User: The target is a thioredoxin domain-containing protein: MKTDRRRMLKAGGFALALTGLGLAGHLKARDSYGAMPSLAGASQWLNSPPLDAPGLKGKVVLVDFWTWDCINCRRSLPHVNDWARRYADQGLVVVGVHTPEFDYEHDVATLRDKVARLGIGYPVAVDNDYKVWNAWGNQFWPAHYFVDRKGQVRHVHFGEGDYGGQEQVIQALLDEKG

The starting minibinder is: MSDKKAKEALELLEELLENVDEMSPEEVIEALEKIREKLEEAEDPEEYAEIIAQIIIHADALEEYGGELLNRGNLKKLIKNLIKKLKKI

Predicted starting complex, target first:
Amino acid sequence: MKTDRRRMLKAGGFALALTGLGLAGHLKARDSYGAMPSLAGASQWLNSPPLDAPGLKGKVVLVDFWTWDCINCRRSLPHVNDWARRYADQGLVVVGVHTPEFDYEHDVATLRDKVARLGIGYPVAVDNDYKVWNAWGNQFWPAHYFVDRKGQVRHVHFGEGDYGGQEQVIQALLDEKG
Amino acid sequence: MSDKKAKEALELLEELLENVDEMSPEEVIEALEKIREKLEEAEDPEEYAEIIAQIIIHADALEEYGGELLNRGNLKKLIKNLIKKLKKI
């Protein structure tokens, strides 16, 4: 099987390794996955004015692709909500990107109700046209992209689970100087 | 020569899109890695940095999670988007 994914892009900001973070489990020994892609193109935002990558510099960002009727997304949400509350003062910003799986999930009025009922207080981009999804090249629900204070994607987790490991990534990125 | 490498990557992406329904996760990973290598060999690889990053992320995911994450419909959407991005460069 392929063994050398550390042959990083030599052009631009892809050349940072994660080897100094001390994270166990699923982290790869690679630099970064590059600059965070655009958050532009959401049809609207809930709980926040629109956010963009320049405005998020200096923050650790967790981008959570989800849809309200996804069971694995629902199982992850208590953890994401907890992190958003506990780490906000240390510089964590959670951004939910709601990208529909089914046609009925395009209904923004229902989404607002779900966001409220699920206790989601962090910003949510409504991605009904798949523009954010496509910019990020995402293909899973849920998907968590962890962005450092310099705007580099440092870790990706697809699906539910491994919440201890994901929290350790958040803590490590928050401990880095921005 | 960089044009040739980018054209070769595009041909590999189109071939992957055509065949992905019949491919194992391992075969998808190998195809993605060939495409990445071609783009890294282009004369100006920075022009393809976003495409390369997305390829690396998804090949890493398939290697780690295997068939659990292989959703061919979503993978086709990703590949179509990568083809579109590459053609605009």

Nothing here is measured; every structure and effect on binding is a prediction.

Would valine in place of the binder's Glu26, with tyrosine in place of Glu33, help or hurt the interaction?

Expert: Hurt, by prediction. Both sit in helix 2, where Glu26 rests against target Met1 and Glu33 has no lasting contact. The variant cannot be placed reliably on the target, so the cause is unclear. The starting design remains the reference.

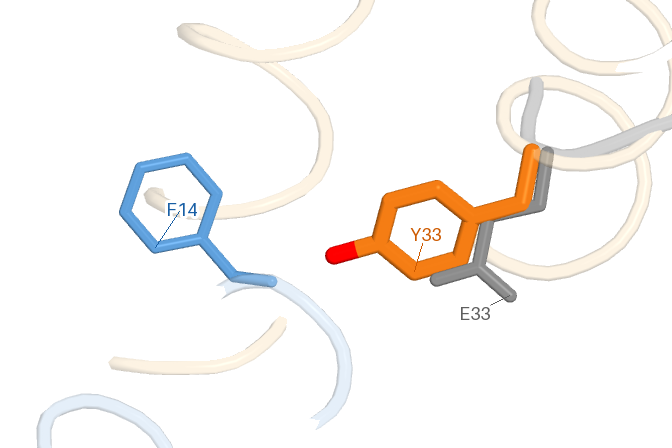
Tyrosine (orange) in place of binder Glu33 (gray), with target Phe14 (blue). The close-ups each come from a single predicted structure, whose polar contacts are dashed; the description keeps to bonds found in a majority of the models.

User: Before I order leucine in place of His58 and histidine in place of Asn81, do they hurt binding?

Expert: No, they are predicted to be essentially neutral. In helix 3, His58 hydrogen-bonds to target Gly137 and Gln139 and touches Phe158; leucine only grazes Gln139. The binder shifts, and its Asn74 also loses Gln139. In helix 4, His81 preserves the backbone bond to target Asn134. The contacts don't explain why these losses are tolerated. Neither mutation is kept.

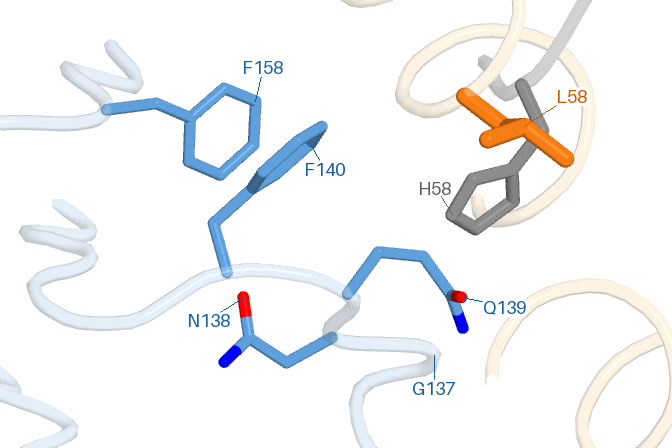
Leucine in place of His58, with target Gly137, Gln139 and Phe158.

User: What's the effect of tyrosine in place of Lys85?

Expert: Negative, as modelled. This helix 4 lysine hydrogen-bonds to the backbone of target Asn134, which a rigid ring may reach less easily. No dependable complex emerges, and the reference stands.

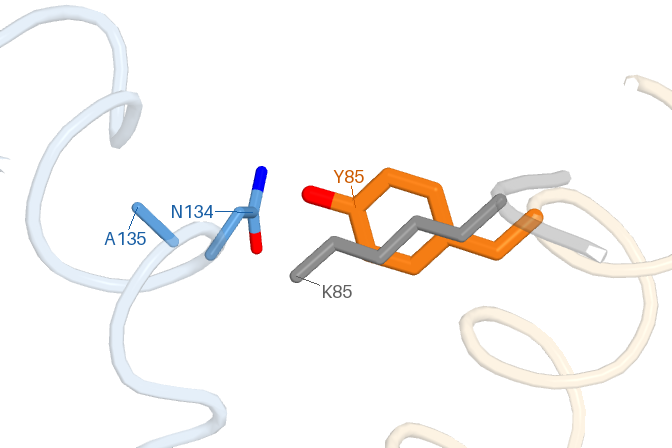
Tyrosine in place of Lys85, with target Asn134 and Ala135.

User: Does threonine in place of Ile29, with histidine in place of Leu69, make a weaker or stronger partner?

Expert: Weaker, the prediction suggests, and its placement is uncertain. Ile29 in helix 2 has no regular target contact, but the loop residue Leu69 lies against target Phe140 and Phe158. A more polar side chain may suit those rings poorly, though either mutation could be responsible. Both are dropped.

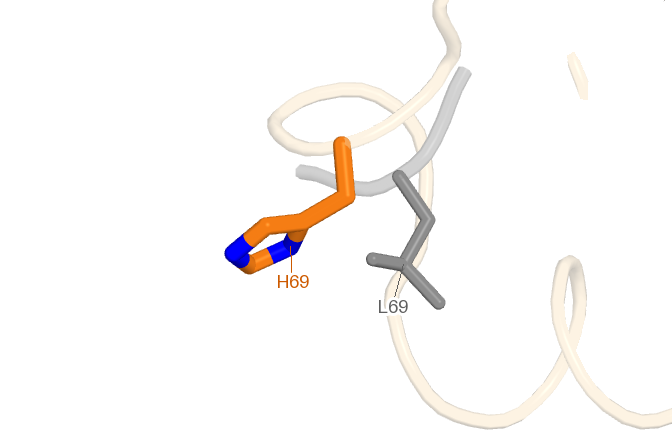
Histidine in place of Leu69, with no target residue near enough to draw.

User: Would asparagine in place of Glu33 and leucine in place of Ala53 help or hurt?

Expert: Hurt, as computed. In the reference, Glu33 has no steady partner and Ala53, in helix 3, just brushes target Tyr33. The variant gives no trustworthy arrangement to explain the loss, so the reference stays.

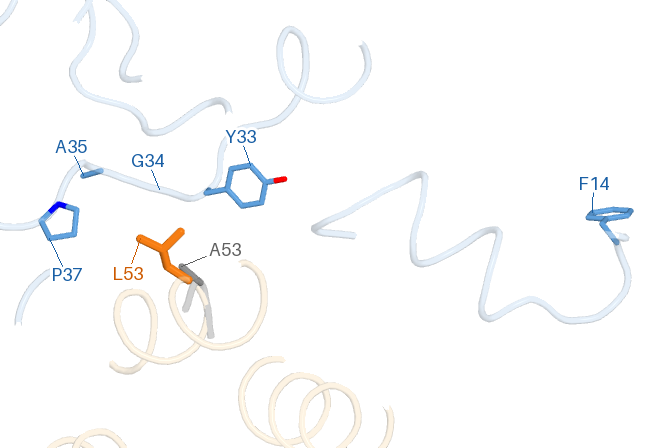
Leucine in place of Ala53, with target Tyr33, Gly34 and Pro37.

User: Before I order tryptophan in place of Glu30 and tyrosine in place of Glu33, do they hurt?

Expert: Yes, predicted binding suffers. Neither helix 2 glutamate holds the target, and the aromatic pair yields no reliable complex. Every round changing Glu33 so far fares worse, but always alongside another mutation. Neither is kept.

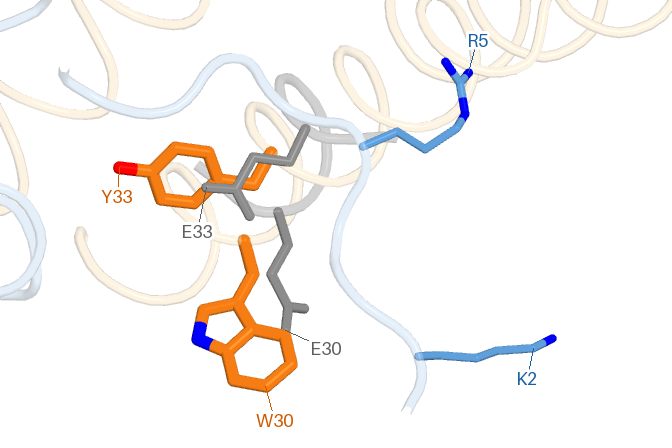
Tryptophan in place of Glu30 and tyrosine in place of Glu33, with target Lys2 and Arg5.

User: What's the effect of glutamine in place of Glu26 and tyrosine in place of Gln54?

Expert: Negative, by prediction. Glu26 touches target Met1, while Gln54 in helix 3 bonds to the backbone of target Ala135 and lies against Gly137. Tyrosine might crowd that backbone, but with two mutations and uncertain placement, this is only an inference. The reference is unchanged.

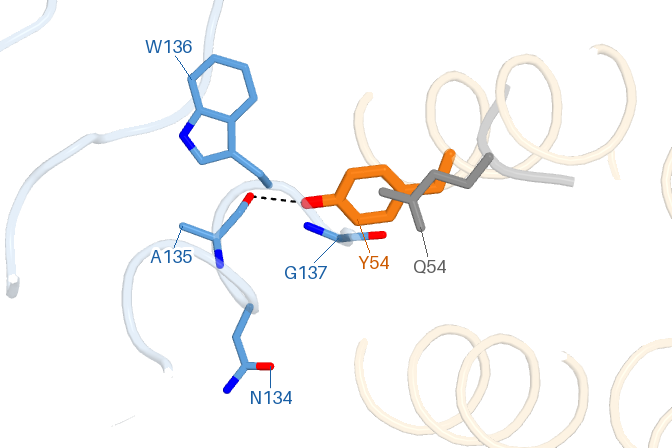
Tyrosine in place of Gln54, with target Asn134 through Gly137.

User: Is the variant with methionine in place of Ala53 and glutamine in place of Asn74 weaker or stronger?

Expert: Stronger, it appears from the prediction. Where alanine skims target Tyr33, Met53 settles against both Tyr33 and Pro37, a nonpolar patch plausibly suited to its long, flexible chain. In helix 4, Gln74 trades asparagine's bond to target Gln139 for contact with Phe140. The binder shifts, losing hydrogen bonds from His58 to target Gly137 and from Leu75 to target Gln139. Neither mutation can take sole credit; both enter the reference.

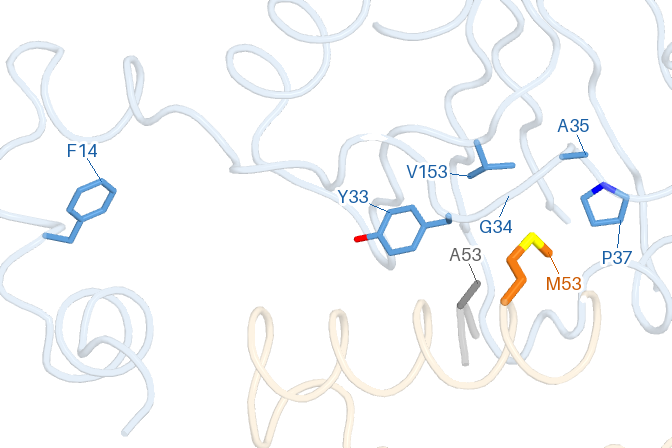
Methionine in place of Ala53, with target Tyr33, Pro37 and Val153.

User: Would lysine in place of Leu62 and phenylalanine in place of Gln74 help or hurt?

Expert: Hurt, as modelled. Position 62 in helix 3 has no steady target contact either way. Phe74 touches target Gln139 as well as Phe140, but binder Ile56 loses target Arg30. The ring cannot offer glutamine's hydrogen bonds, and lysine might disturb the binder's own packing. Both are dropped.

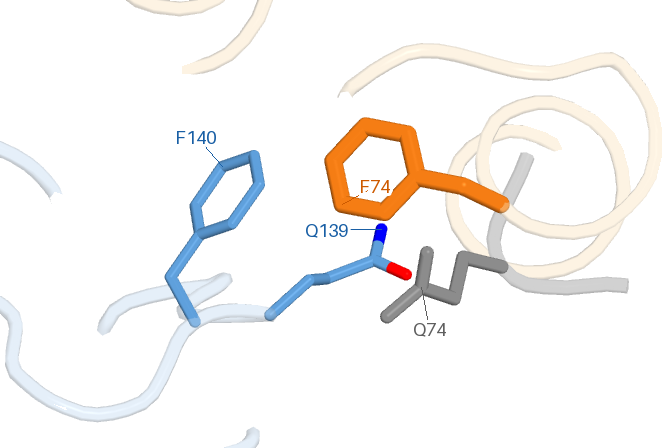
Phenylalanine in place of Gln74, with target Gln139 and Phe140.

User: Before I order tyrosine in place of Leu70, does it hurt binding?

Expert: No, it is predicted to help greatly. Leucine at this loop position makes no lasting contact, whereas tyrosine lies against target Phe140, probably a favorable pairing of aromatic rings. The binder resettles: Met53 reaches target Gly34, and His58 regains target Phe158 and its bond to Gly137. Tyr70 joins the reference.

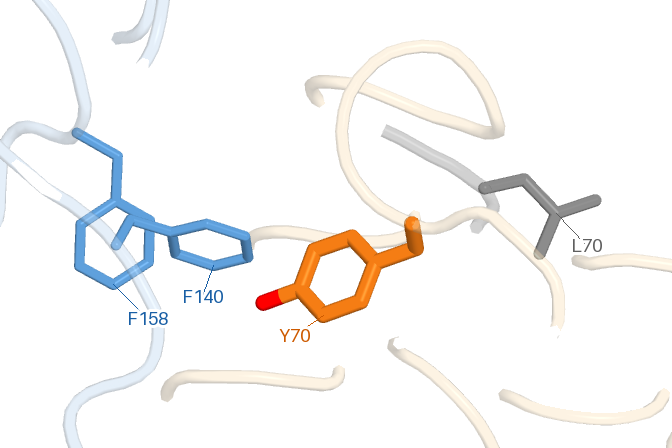
Tyrosine in place of Leu70, with target Phe140 and Phe158.

User: What's the effect of leucine in place of His58 with tyrosine in place of Glu68?

Expert: Strongly negative, as computed. Leu58 loses histidine's backbone bond to target Gly137 and its contacts with Gln139 and Phe158. In the loop, Glu68 grazes target Asp4, while tyrosine finds no stable partner. The binder moves, and Gln74 loses its bonds to target Gln139. Leu58 is tolerated in the earlier round, so either histidine matters more in this arrangement or the accompanying mutation makes the difference. Neither is kept.

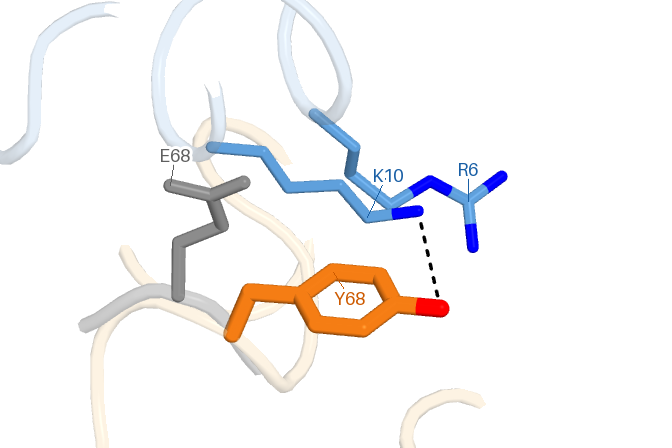
Tyrosine in place of Glu68, with target Arg6 and Lys10.

User: Does arginine in place of His58 make a weaker or stronger partner?

Expert: Much weaker, by prediction. Arginine bonds to target Gln139 but gives up Gly137 and Phe158. As the binder shifts, Tyr65 and Leu69 lose target Phe158, and Tyr70 loses Phe140. This lone mutation suggests that histidine's compact polar ring fits the current arrangement particularly well. His58 stays.

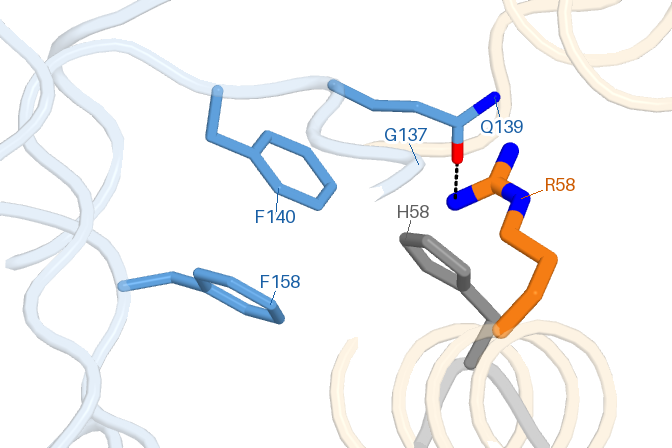
Arginine in place of His58, with target Gly137, Gln139, Phe140 and Phe158.

User: Would asparagine in place of Gln54 and methionine in place of Ile56 help or hurt?

Expert: Help, as modelled. The shorter Asn54 bonds to the target backbone at Trp136 instead of Ala135, giving up glutamine's packing against Trp136 and Gly137. Met56, also in helix 3, retains isoleucine's contacts with target Arg30 and Tyr33. The binder shifts, and Lys85 gains a backbone bond to target Ala135. The pair may seat the helix better, and both enter the reference.

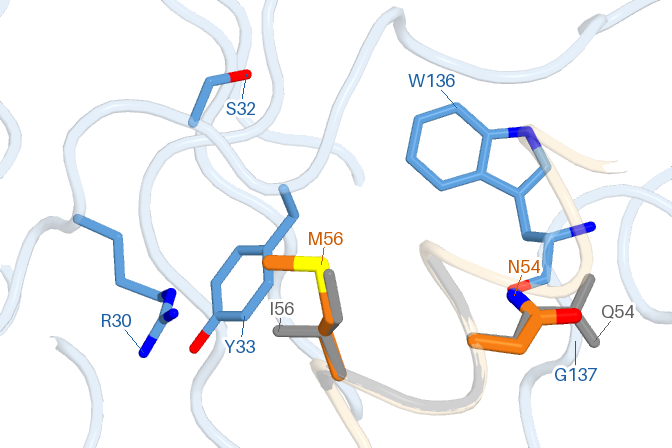
Asparagine in place of Gln54 and methionine in place of Ile56, with target Arg30, Tyr33 and Trp136.

User: Before I order valine in place of Ile29 and leucine in place of Ala61, do they hurt?

Expert: Yes, binding is expected to suffer. Position 29 still has no steady target contact. In helix 3, Leu61 adds target Val156 to alanine's contact with Phe158, but binder Ile57 loses Phe158 and Lys85 loses its bond to target Ala135. Leucine may crowd its neighbor, though valine could contribute. Both are dropped.

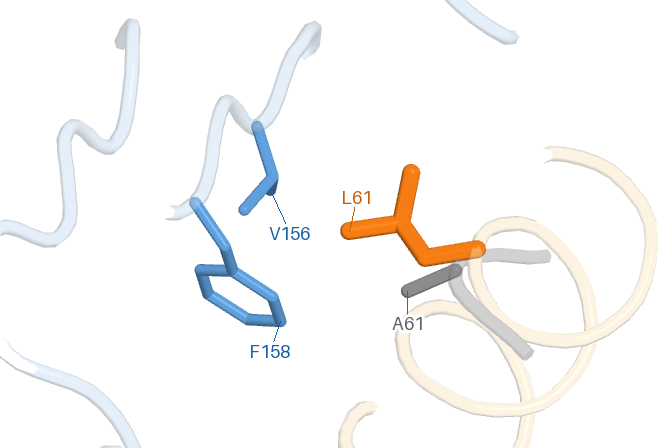
Leucine in place of Ala61, with target Val156 and Phe158.

User: What's the effect of glutamine in place of Glu50?

Expert: Neutral, by prediction. Although the binder shifts, either side chain at this helix 3 position only brushes target Pro37 and Ala135, so the charge seems unimportant. Glu50 stays.

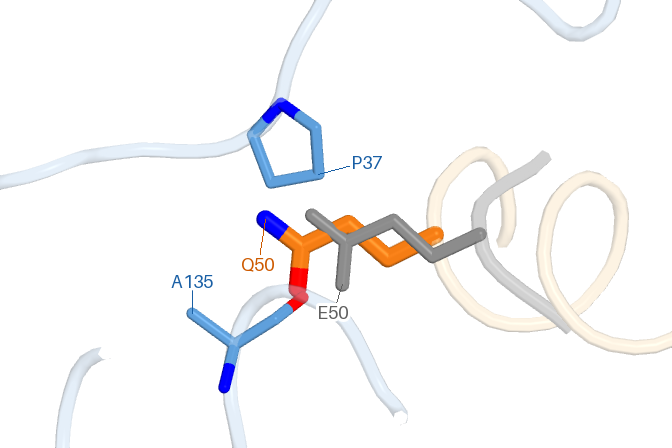
Glutamine in place of Glu50, with target Pro37 and Ala135.

User: Which design comes out best, and what does this target want?

Expert: The best carries Met53, Asn54, Met56, Tyr70 and Gln74, and is predicted to bind far better than the start: MSDKKAKEALELLEELLENVDEMSPEEVIEALEKIREKLEEAEDPEEYAEIIMNIMIHADALEEYGGELYNRGQLKKLIKNLIKKLKKI

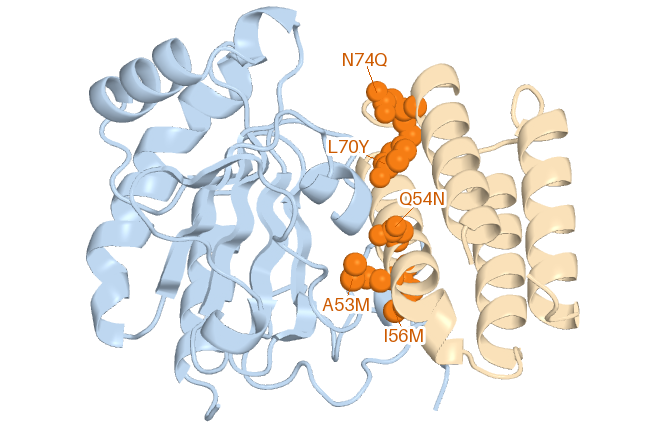
The final complex, with the target pale blue, the binder pale orange and mutated side chains as orange spheres.

The predictions favor a nonpolar face on helix 3: Met53, Met56 and Ile57 around target Tyr33, and a small Ala61 against Phe158. In the binder's loop, they favor Leu69 and an aromatic Tyr70 against target Phe140, the tyrosine being the clearest single gain.

They also favor polar side chains that reach the target's backbone: Asn54 to Trp136, His58 to Gly137, Tyr65 to Phe158, and Lys85 to Asn134 and Ala135. Binder Gln74 bonds to target Gln139. Two acidic binder residues, never varied, form salt bridges: Asp60 with target Arg6 and Arg30, and Glu64 with target Lys28.

The predictions argue against arginine at binder position 58 and tyrosine at 85. Less certainly, since these come from paired mutations, they disfavor bulky residues at 54, 61 and 74, histidine at 69, and replacing the helix 2 glutamates.